# Fitting a minibinder to a DUF1990 domain, one swap at a time

The surface this binder covered was a leucine-rich helical stretch, bordered by hydrophobic side chains from nearby strands and by several arginines. It belonged to a DUF1990 domain-containing protein from Actinomycetes, and the 63-residue minibinder lay against it with two helices.

Target sequence: MTRDELPLEARSFSRGVEGVSRPDRLAESLRAGFRVFERRVLIGTGNDRWNFARREALSWGIKRRSGFTVERPGRENGDDRRVVARDNAWIAVAIGPVRVREPVRVVWAVDDESRAGFAYATLAGHPVSGEEAFIVERGADDTVWLRIRSVSRAGDGAWRLLYPLLRLAQGLARSRYFRALAGVIGDAQSGRE

Starting binder: GFDEDNFTKDELRQILKALQKLLKDAREEAKNPDLSGAGRKLTKMFIMMTIALIYAVKEELAP

Computed backbone of the complex, before any changes:
């Protein structure tokens, strides 16, 4: 068993990450080396797509459908209830012989008629420092969109020297995120392995 | 783009070739008896991350 220094619930946010996405702090965040990524893609139309995307976005569905496991300590096993602020999680993935677990905490969640989703921020020990938001949006013309926004930099220590590889990993992951809620409704990738 | 999130098959093939060269070079560096303890740890982290990226790119290229 690999032992971290602190249990998940006791971990602080990564250095400099609290408030990093606030609009009135953007210049400070950029000076501190954070980079902004934001893109929105169409994932479908209609009530069925909206209800599916809303439910999945609020329950870590984008991550799970992209090949990640989301471990939610302090919640019942199998609990897929919507996220709330301060929820902790490990985002885990196995890629060939390599296994990684990354600690995160939900910062805010939104759930209304036209927008649903949440943002999470990294905790100490995460390879990347930052905040990432997954928001599904319903347009007046019945279109359904997935918006991903992240403000991030390399994590402390050795991760800074690995940043080009981390950027590639982020790009491959985002490619999957944008496809996660566009497919056939009803099938969950995690349930088929 | 500045933050890539959509790679063509040709780009993925170029990335794979680059990662394979990086892995080979890093494995040679890991054999260097003059590496410091910190240098050896960093080299091991780099190798593991490169291996993971090779697998991830190959998965994206699979039919």
């Amino acid at each position: 068993m690999t032992r971290d220094e602190l249990p998940l619930e006791a971990r602080s946010f990564s250095r400099g990450v609290e408030g990093v996405s606030r609009p009135d702090r953007l210049a400070e965040s950029l000076r501190a080396g954070f980079r902004v990524f934001e893109r929105r893609v169409l994932i479908g139309t209609g009530n069925d797509r909206w209800n599916f995307a809303r439910r999945e976005a609020l329950s870590w569905g984008i991550k799970r459908r992209s090949g990640f496991t989301v471990e939610r300590p302090g919640r019942e096993n199998g609990d897929d209830r919507r996220v709330v602020a301060r929820d902790n999680a490990w985002i885990a993935v196995a890629i060939g012989p390599v296994r990684v677990r990354e600690p995160v905490r939900v910062v805010w969640a939104v759930d209304d008629e036209s927008r649903a989703g949440f943002a999470y921020a990294t905790l100490a020990g995460h390879p990347v420092s930052g905040e990432e938001a997954f928001i599904v949006e319903r347009g007046a013309d019945d279109t359904v969109w997935l918006r991903i926004r992240s403000v991030s930099r390399a994590g402390d220590g050795a991760w800074r020297l690995l940043y080009p590889l981390l950027r590639l990993a982020q790009g491959l992951a985002r490619s999957r995120y944008f496809r996660a809620l566009a497919g056939v409704i009803g099938d969950a990738q995690s349930g088929r392995e | 783009g500045f933050d890539e999130d959509n790679f063509t098959k040709d780009e993925l093939r170029q990335i794979l070739k680059a990662l394979q060269k990086l892995l080979k070079d890093a494995r040679e560096e890991a054999k260097n008896p003059d590496l410091s303890g910190a240098g050896r740890k960093l080299t091991k982290m780099f190798i593991m991350m490169t291996i993971a990226l090779i697998y991830a790119v190959k998965e994206e290229l699979a039919p």

All structures and binding effects described here were computed, not measured. Each trial made one swap in the best design so far and was judged against that design.

## Trial 1: A52L

With A52L installed, the design was predicted to be a far inferior binder. The alanine, in binder helix 2, had rested against target I95 and V98. Leucine reached V93 and I95 instead, while binder M48, I51 and Y55 lost contacts along target G96 to V98. The larger side chain probably crowded a close fit, and a new backbone hydrogen bond from binder A56 to target R176 did not compensate.

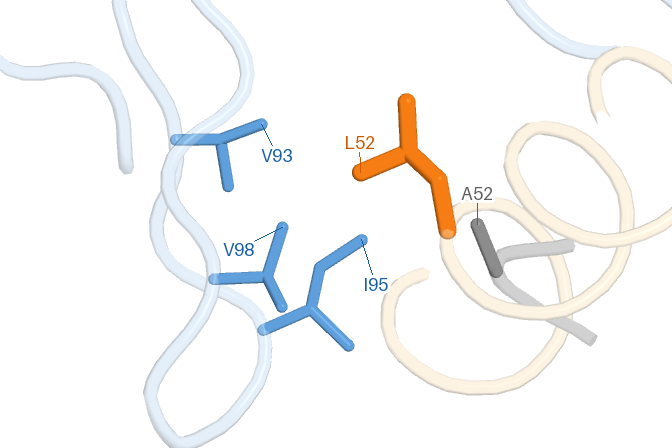
A52L, with the old side chain in gray, the new one in orange, and target V93, I95 and V98 in blue. Dashes in these pictures mark polar contacts in a single prediction; the text follows the consensus of the predictions, so the two can differ.

## Trial 2: A52P

Once A52P was introduced, the modelled interaction weakened sharply. Proline kept the contact with target I95 but lost V98. It also lacks the backbone NH that a helix uses for hydrogen bonding, so it may have strained helix 2. Alanine stayed.

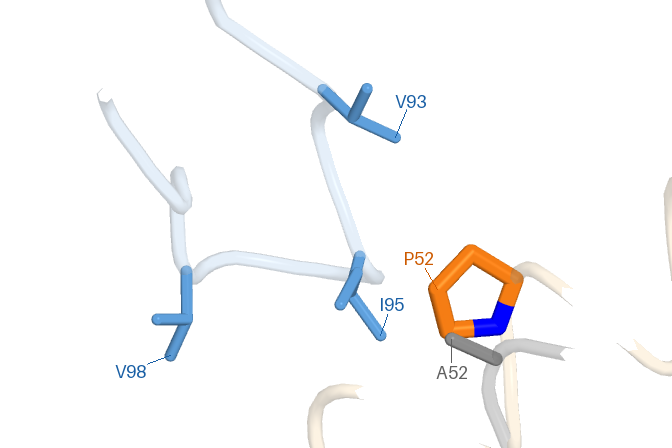
A52P beside target V93, I95 and V98.

## Trial 3: F46K

The predicted effect of F46K on binding was positive. In helix 2, phenylalanine had touched target L162 and L165, whereas lysine touched only L162. Meanwhile, binder L22 gained a contact with target L165, and binder M49 with target W159. A slimmer, flexible side chain may have let these residues settle against the target while its charged tip stayed in water. F46K was carried forward.

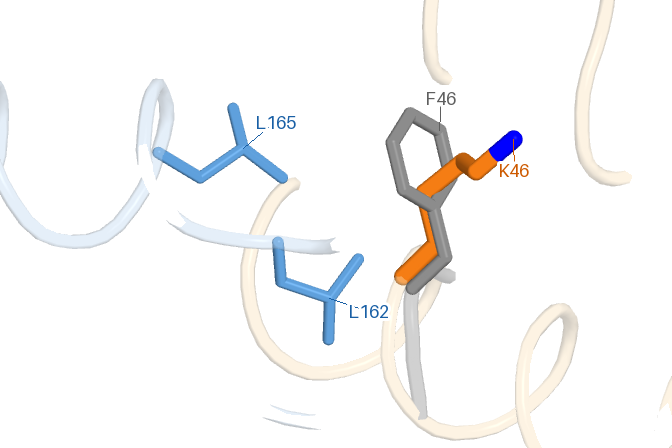
F46K beside target L162 and L165.

## Trial 4: D5R

D5R was predicted to weaken binding. The aspartate in helix 1 had formed a salt bridge with target R39 and sat against F37, R39, R174 and F178. Arginine only grazed S175, and binder F7 came away from target L168. Placing a positive charge among arginines likely turned attraction into repulsion, and the swap was dropped.

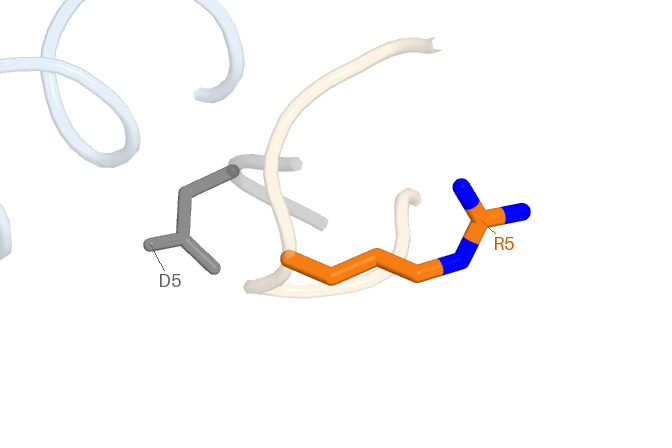
D5R, with the old binder laid onto the new pose and no target residue near enough to draw.

## Trial 5: T8I

Applied to this binder, T8I was predicted to be beneficial. The threonine in helix 1 had made no lasting contact, but isoleucine lay against target S175, F178 and R179, and the pose shifted. Binder E4 now touched target V41 and L42 and hydrogen-bonded to the latter's backbone, while binder D5 left target F37 and R39.

The new hydrophobic packing and the repositioned helix plausibly outweighed the lost R39 salt bridge. T8I joined F46K in the best design so far.

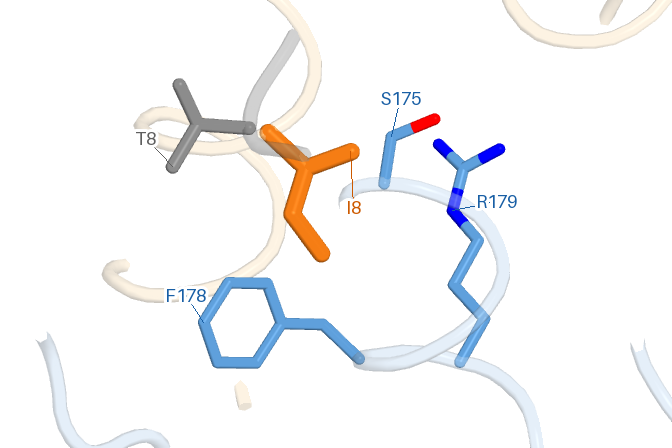
T8I beside target S175, F178 and R179, with the old binder laid onto the new pose.

## Trial 6: A18D

The computed verdict on A18D was strongly detrimental. The alanine in helix 1 had touched target L168. Aspartate instead formed a salt bridge with R167, and the binder adopted a different pose. Burying a charge against leucine is costly, which may explain why the old arrangement gave way. The swap was discarded.

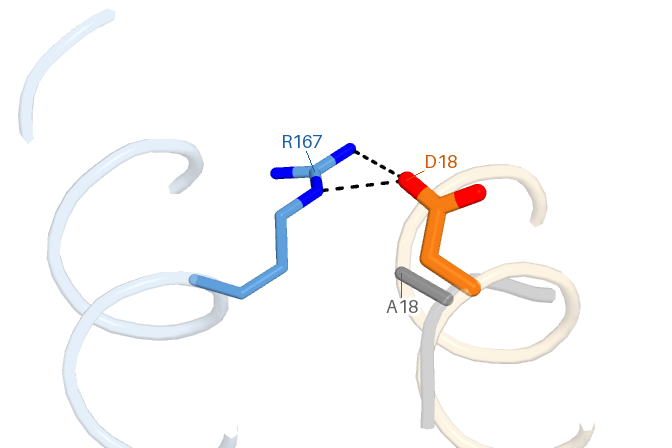
A18D beside target R167, with the old binder laid onto the new pose.

## Trial 7: F7Q

With F7Q installed, the design was predicted to bind about equally well. In the pose that came with T8I, this helix 1 phenylalanine lay against target F37, R39 and F178. Glutamine merely brushed R39, and binder I8 lost target F178. However, binder E11 gained a salt bridge with target R39 and binder L12 reached target L172, perhaps balancing the losses. F7 was retained.

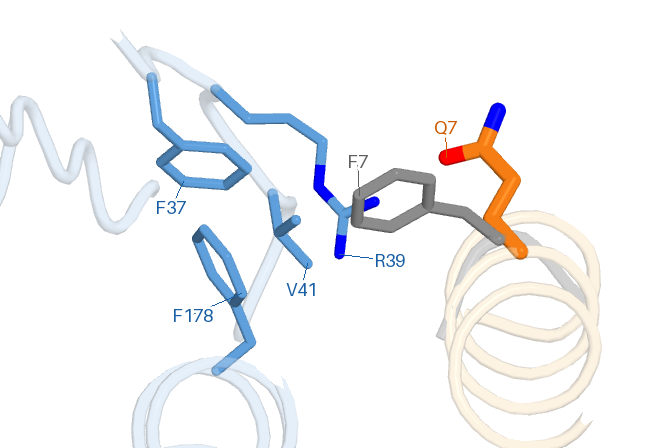
F7Q among target F37, R39, V41 and F178.

## Trial 8: E60D

Once E60D was introduced, the modelled interaction persisted much as before. Near the end of helix 2, glutamate had touched target L172 and R176, formed salt bridges with R176 and R179, and made a backbone hydrogen bond to R179. The shorter aspartate kept only the R176 salt bridge, suggesting that one charge pair was enough here. The design kept E60.

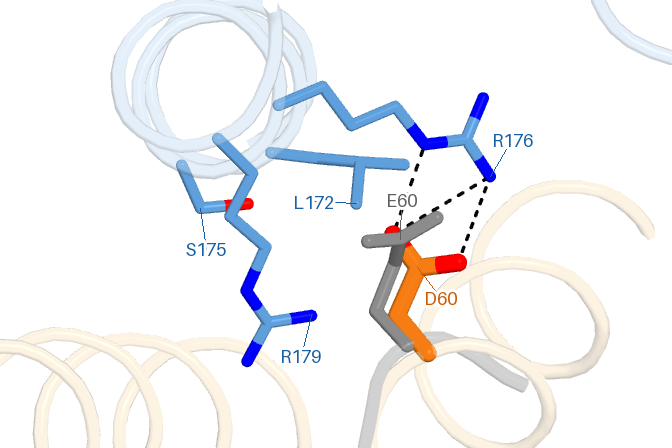
E60D near target L172, S175, R176 and R179.

## Trial 9: E4N

The computed effect of E4N on binding was essentially neutral. At this helix 1 position, asparagine no longer packed against target L42, but it preserved the contact with V41 and the hydrogen bond to the target L42 backbone. That bond may have mattered more than the negative charge. Glutamate remained.

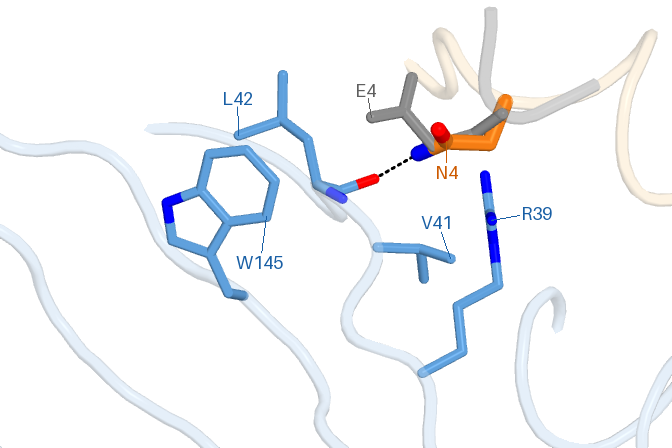
E4N near target R39, V41, L42 and W145.

## Trial 10: L22I

L22I was predicted to leave binding about unchanged. The leucine in helix 1 had spanned target P164, L165 and L168, while isoleucine reached only L165. Binder E4 also lost its packing against target L42. The thinner contacts did not explain the even result, and the swap was not adopted.

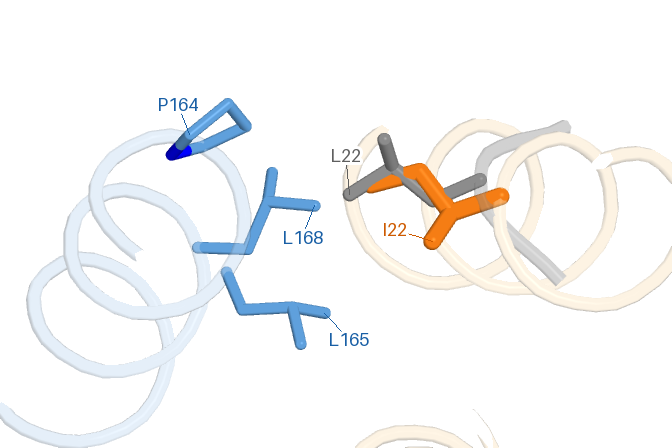
L22I beside target P164, L165 and L168.

## Trial 11: A18L

Applied to this binder, A18L was predicted to be roughly neutral. Leucine touched target L168 just as alanine had, and binder L12 gained target L172. Taken with A18D, this suggested that the position tolerated hydrophobic bulk far better than a negative charge. Alanine was kept.

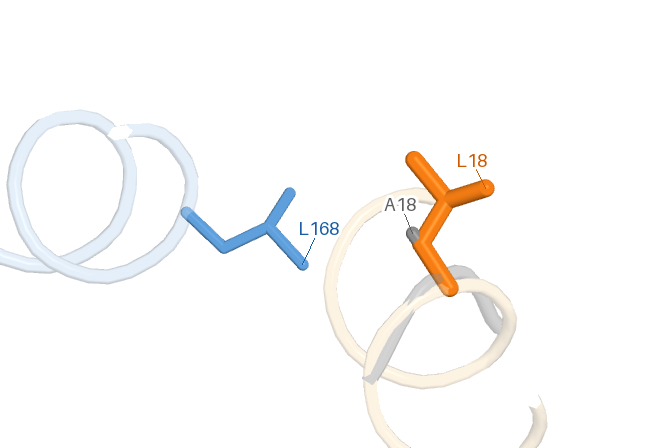
A18L beside target L168.

## Trial 12: L12R

The computed verdict on L12R was detrimental. The leucine in helix 1 had rested on target S175. Arginine kept that contact and added a hydrogen bond to it, but brought its positive charge close to target R179, which lost its backbone hydrogen bond with binder E60. Repulsion may have contributed, and the swap was set aside.

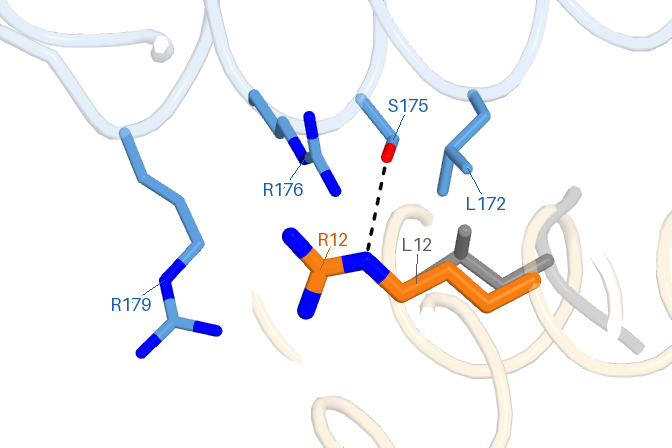
L12R near target L172, S175, R176 and R179.

## Trial 13: L12M

With L12M installed, the design was predicted to be an inferior binder. Methionine touched target L172 as well as S175, but binder E4 lost its packing on target L42, and the backbone hydrogen bond between binder E60 and target R179 disappeared again. Since an uncharged replacement also fared worse, leucine's shape probably mattered here. L12 stayed.

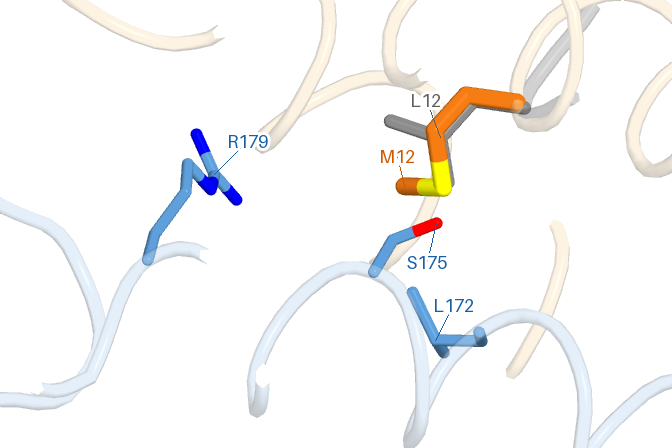
L12M near target L172, S175 and R179.

## Trial 14: V57I

Once V57I was introduced, the modelled interaction weakened. Both side chains met target L172 from helix 2, and binder L12 now reached it too. However, binder I8 lost target F178, and binder E60 lost its packing on R176 and its backbone hydrogen bond to R179. The extra carbon may have nudged the helices out of place, though similar losses had been tolerated in earlier trials. Valine was retained.

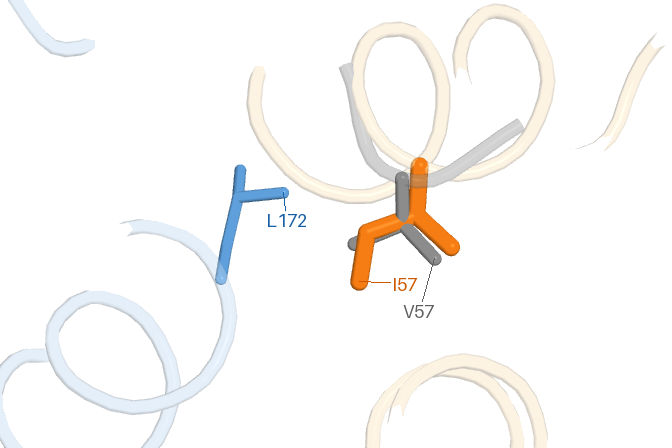
V57I beside target L172.

## Trial 15: L42M

The predicted effect of L42M on binding was about neutral. The binder's L42, in helix 2, had touched target L161, and methionine touched L162 instead. One hydrophobic contact apparently stood in for another, and leucine remained.

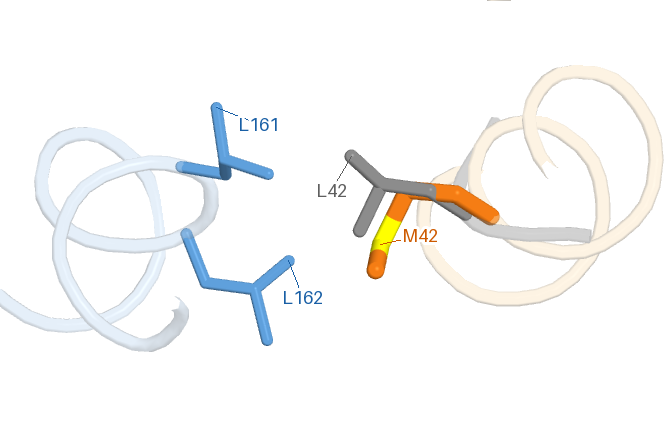
Binder swap L42M beside target L161 and L162.

## Trial 16: M49Y

M49Y was predicted to weaken binding. From helix 2, tyrosine met the same target residues as methionine: I95, V98 and L165. Around it, though, binder M45 lost target V98 and binder L53 lost target I95, while binder E4 lost its hydrogen bond to the target L42 backbone. The rigid ring probably held its neighbours off the surface, and the swap was dropped.

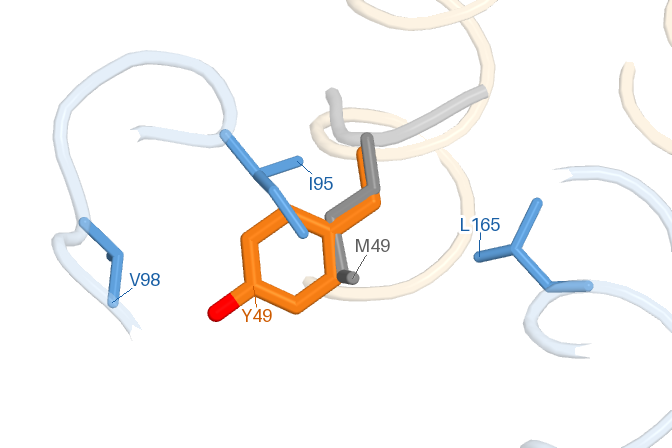
M49Y among target I95, V98 and L165.

## The resulting design: T8I/F46K

The best design overall carried T8I/F46K. It was predicted to bind far better than the starting design, and its interface was modelled with confidence.

Final binder: GFDEDNFIKDELRQILKALQKLLKDAREEAKNPDLSGAGRKLTKMKIMMTIALIYAVKEELAP

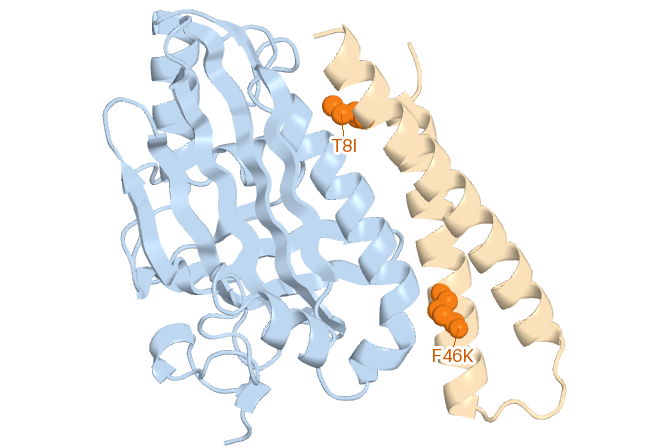
The whole final complex, with the target in pale blue, the binder in pale orange, and the T8I/F46K side chains as orange spheres.

## What this target wants from a binder

The predictions favored a closely fitted hydrophobic face. Binder I15, A18, L19 and L22 covered target L168, while M45, M49, L53 and V57 together covered target I95, V98, L165 and L172. The preferred side chains were alanine at 52, flexible methionine at 49, valine at 57 and leucine at 12. Lysine did better than phenylalanine at 46, and isoleucine better than threonine at 8, where it reached target F178.

Around that face, the models favored acidic side chains near the target's arginines, with binder D5 finally pairing with R179 and E60 with both R176 and R179. Binder position 4 accepted either polar residue tested, each hydrogen-bonding to the target backbone. Positions 18, 22 and 42 tolerated another hydrophobic side chain, 7 tolerated glutamine, and 60 tolerated a shorter acid.

The predictions argued against arginine at binder positions 5 and 12, methionine at 12, a negative charge at 18, proline at 52, and extra bulk at 49, 52 or 57. Several of those swaps made a new contact of their own while disturbing the fit elsewhere.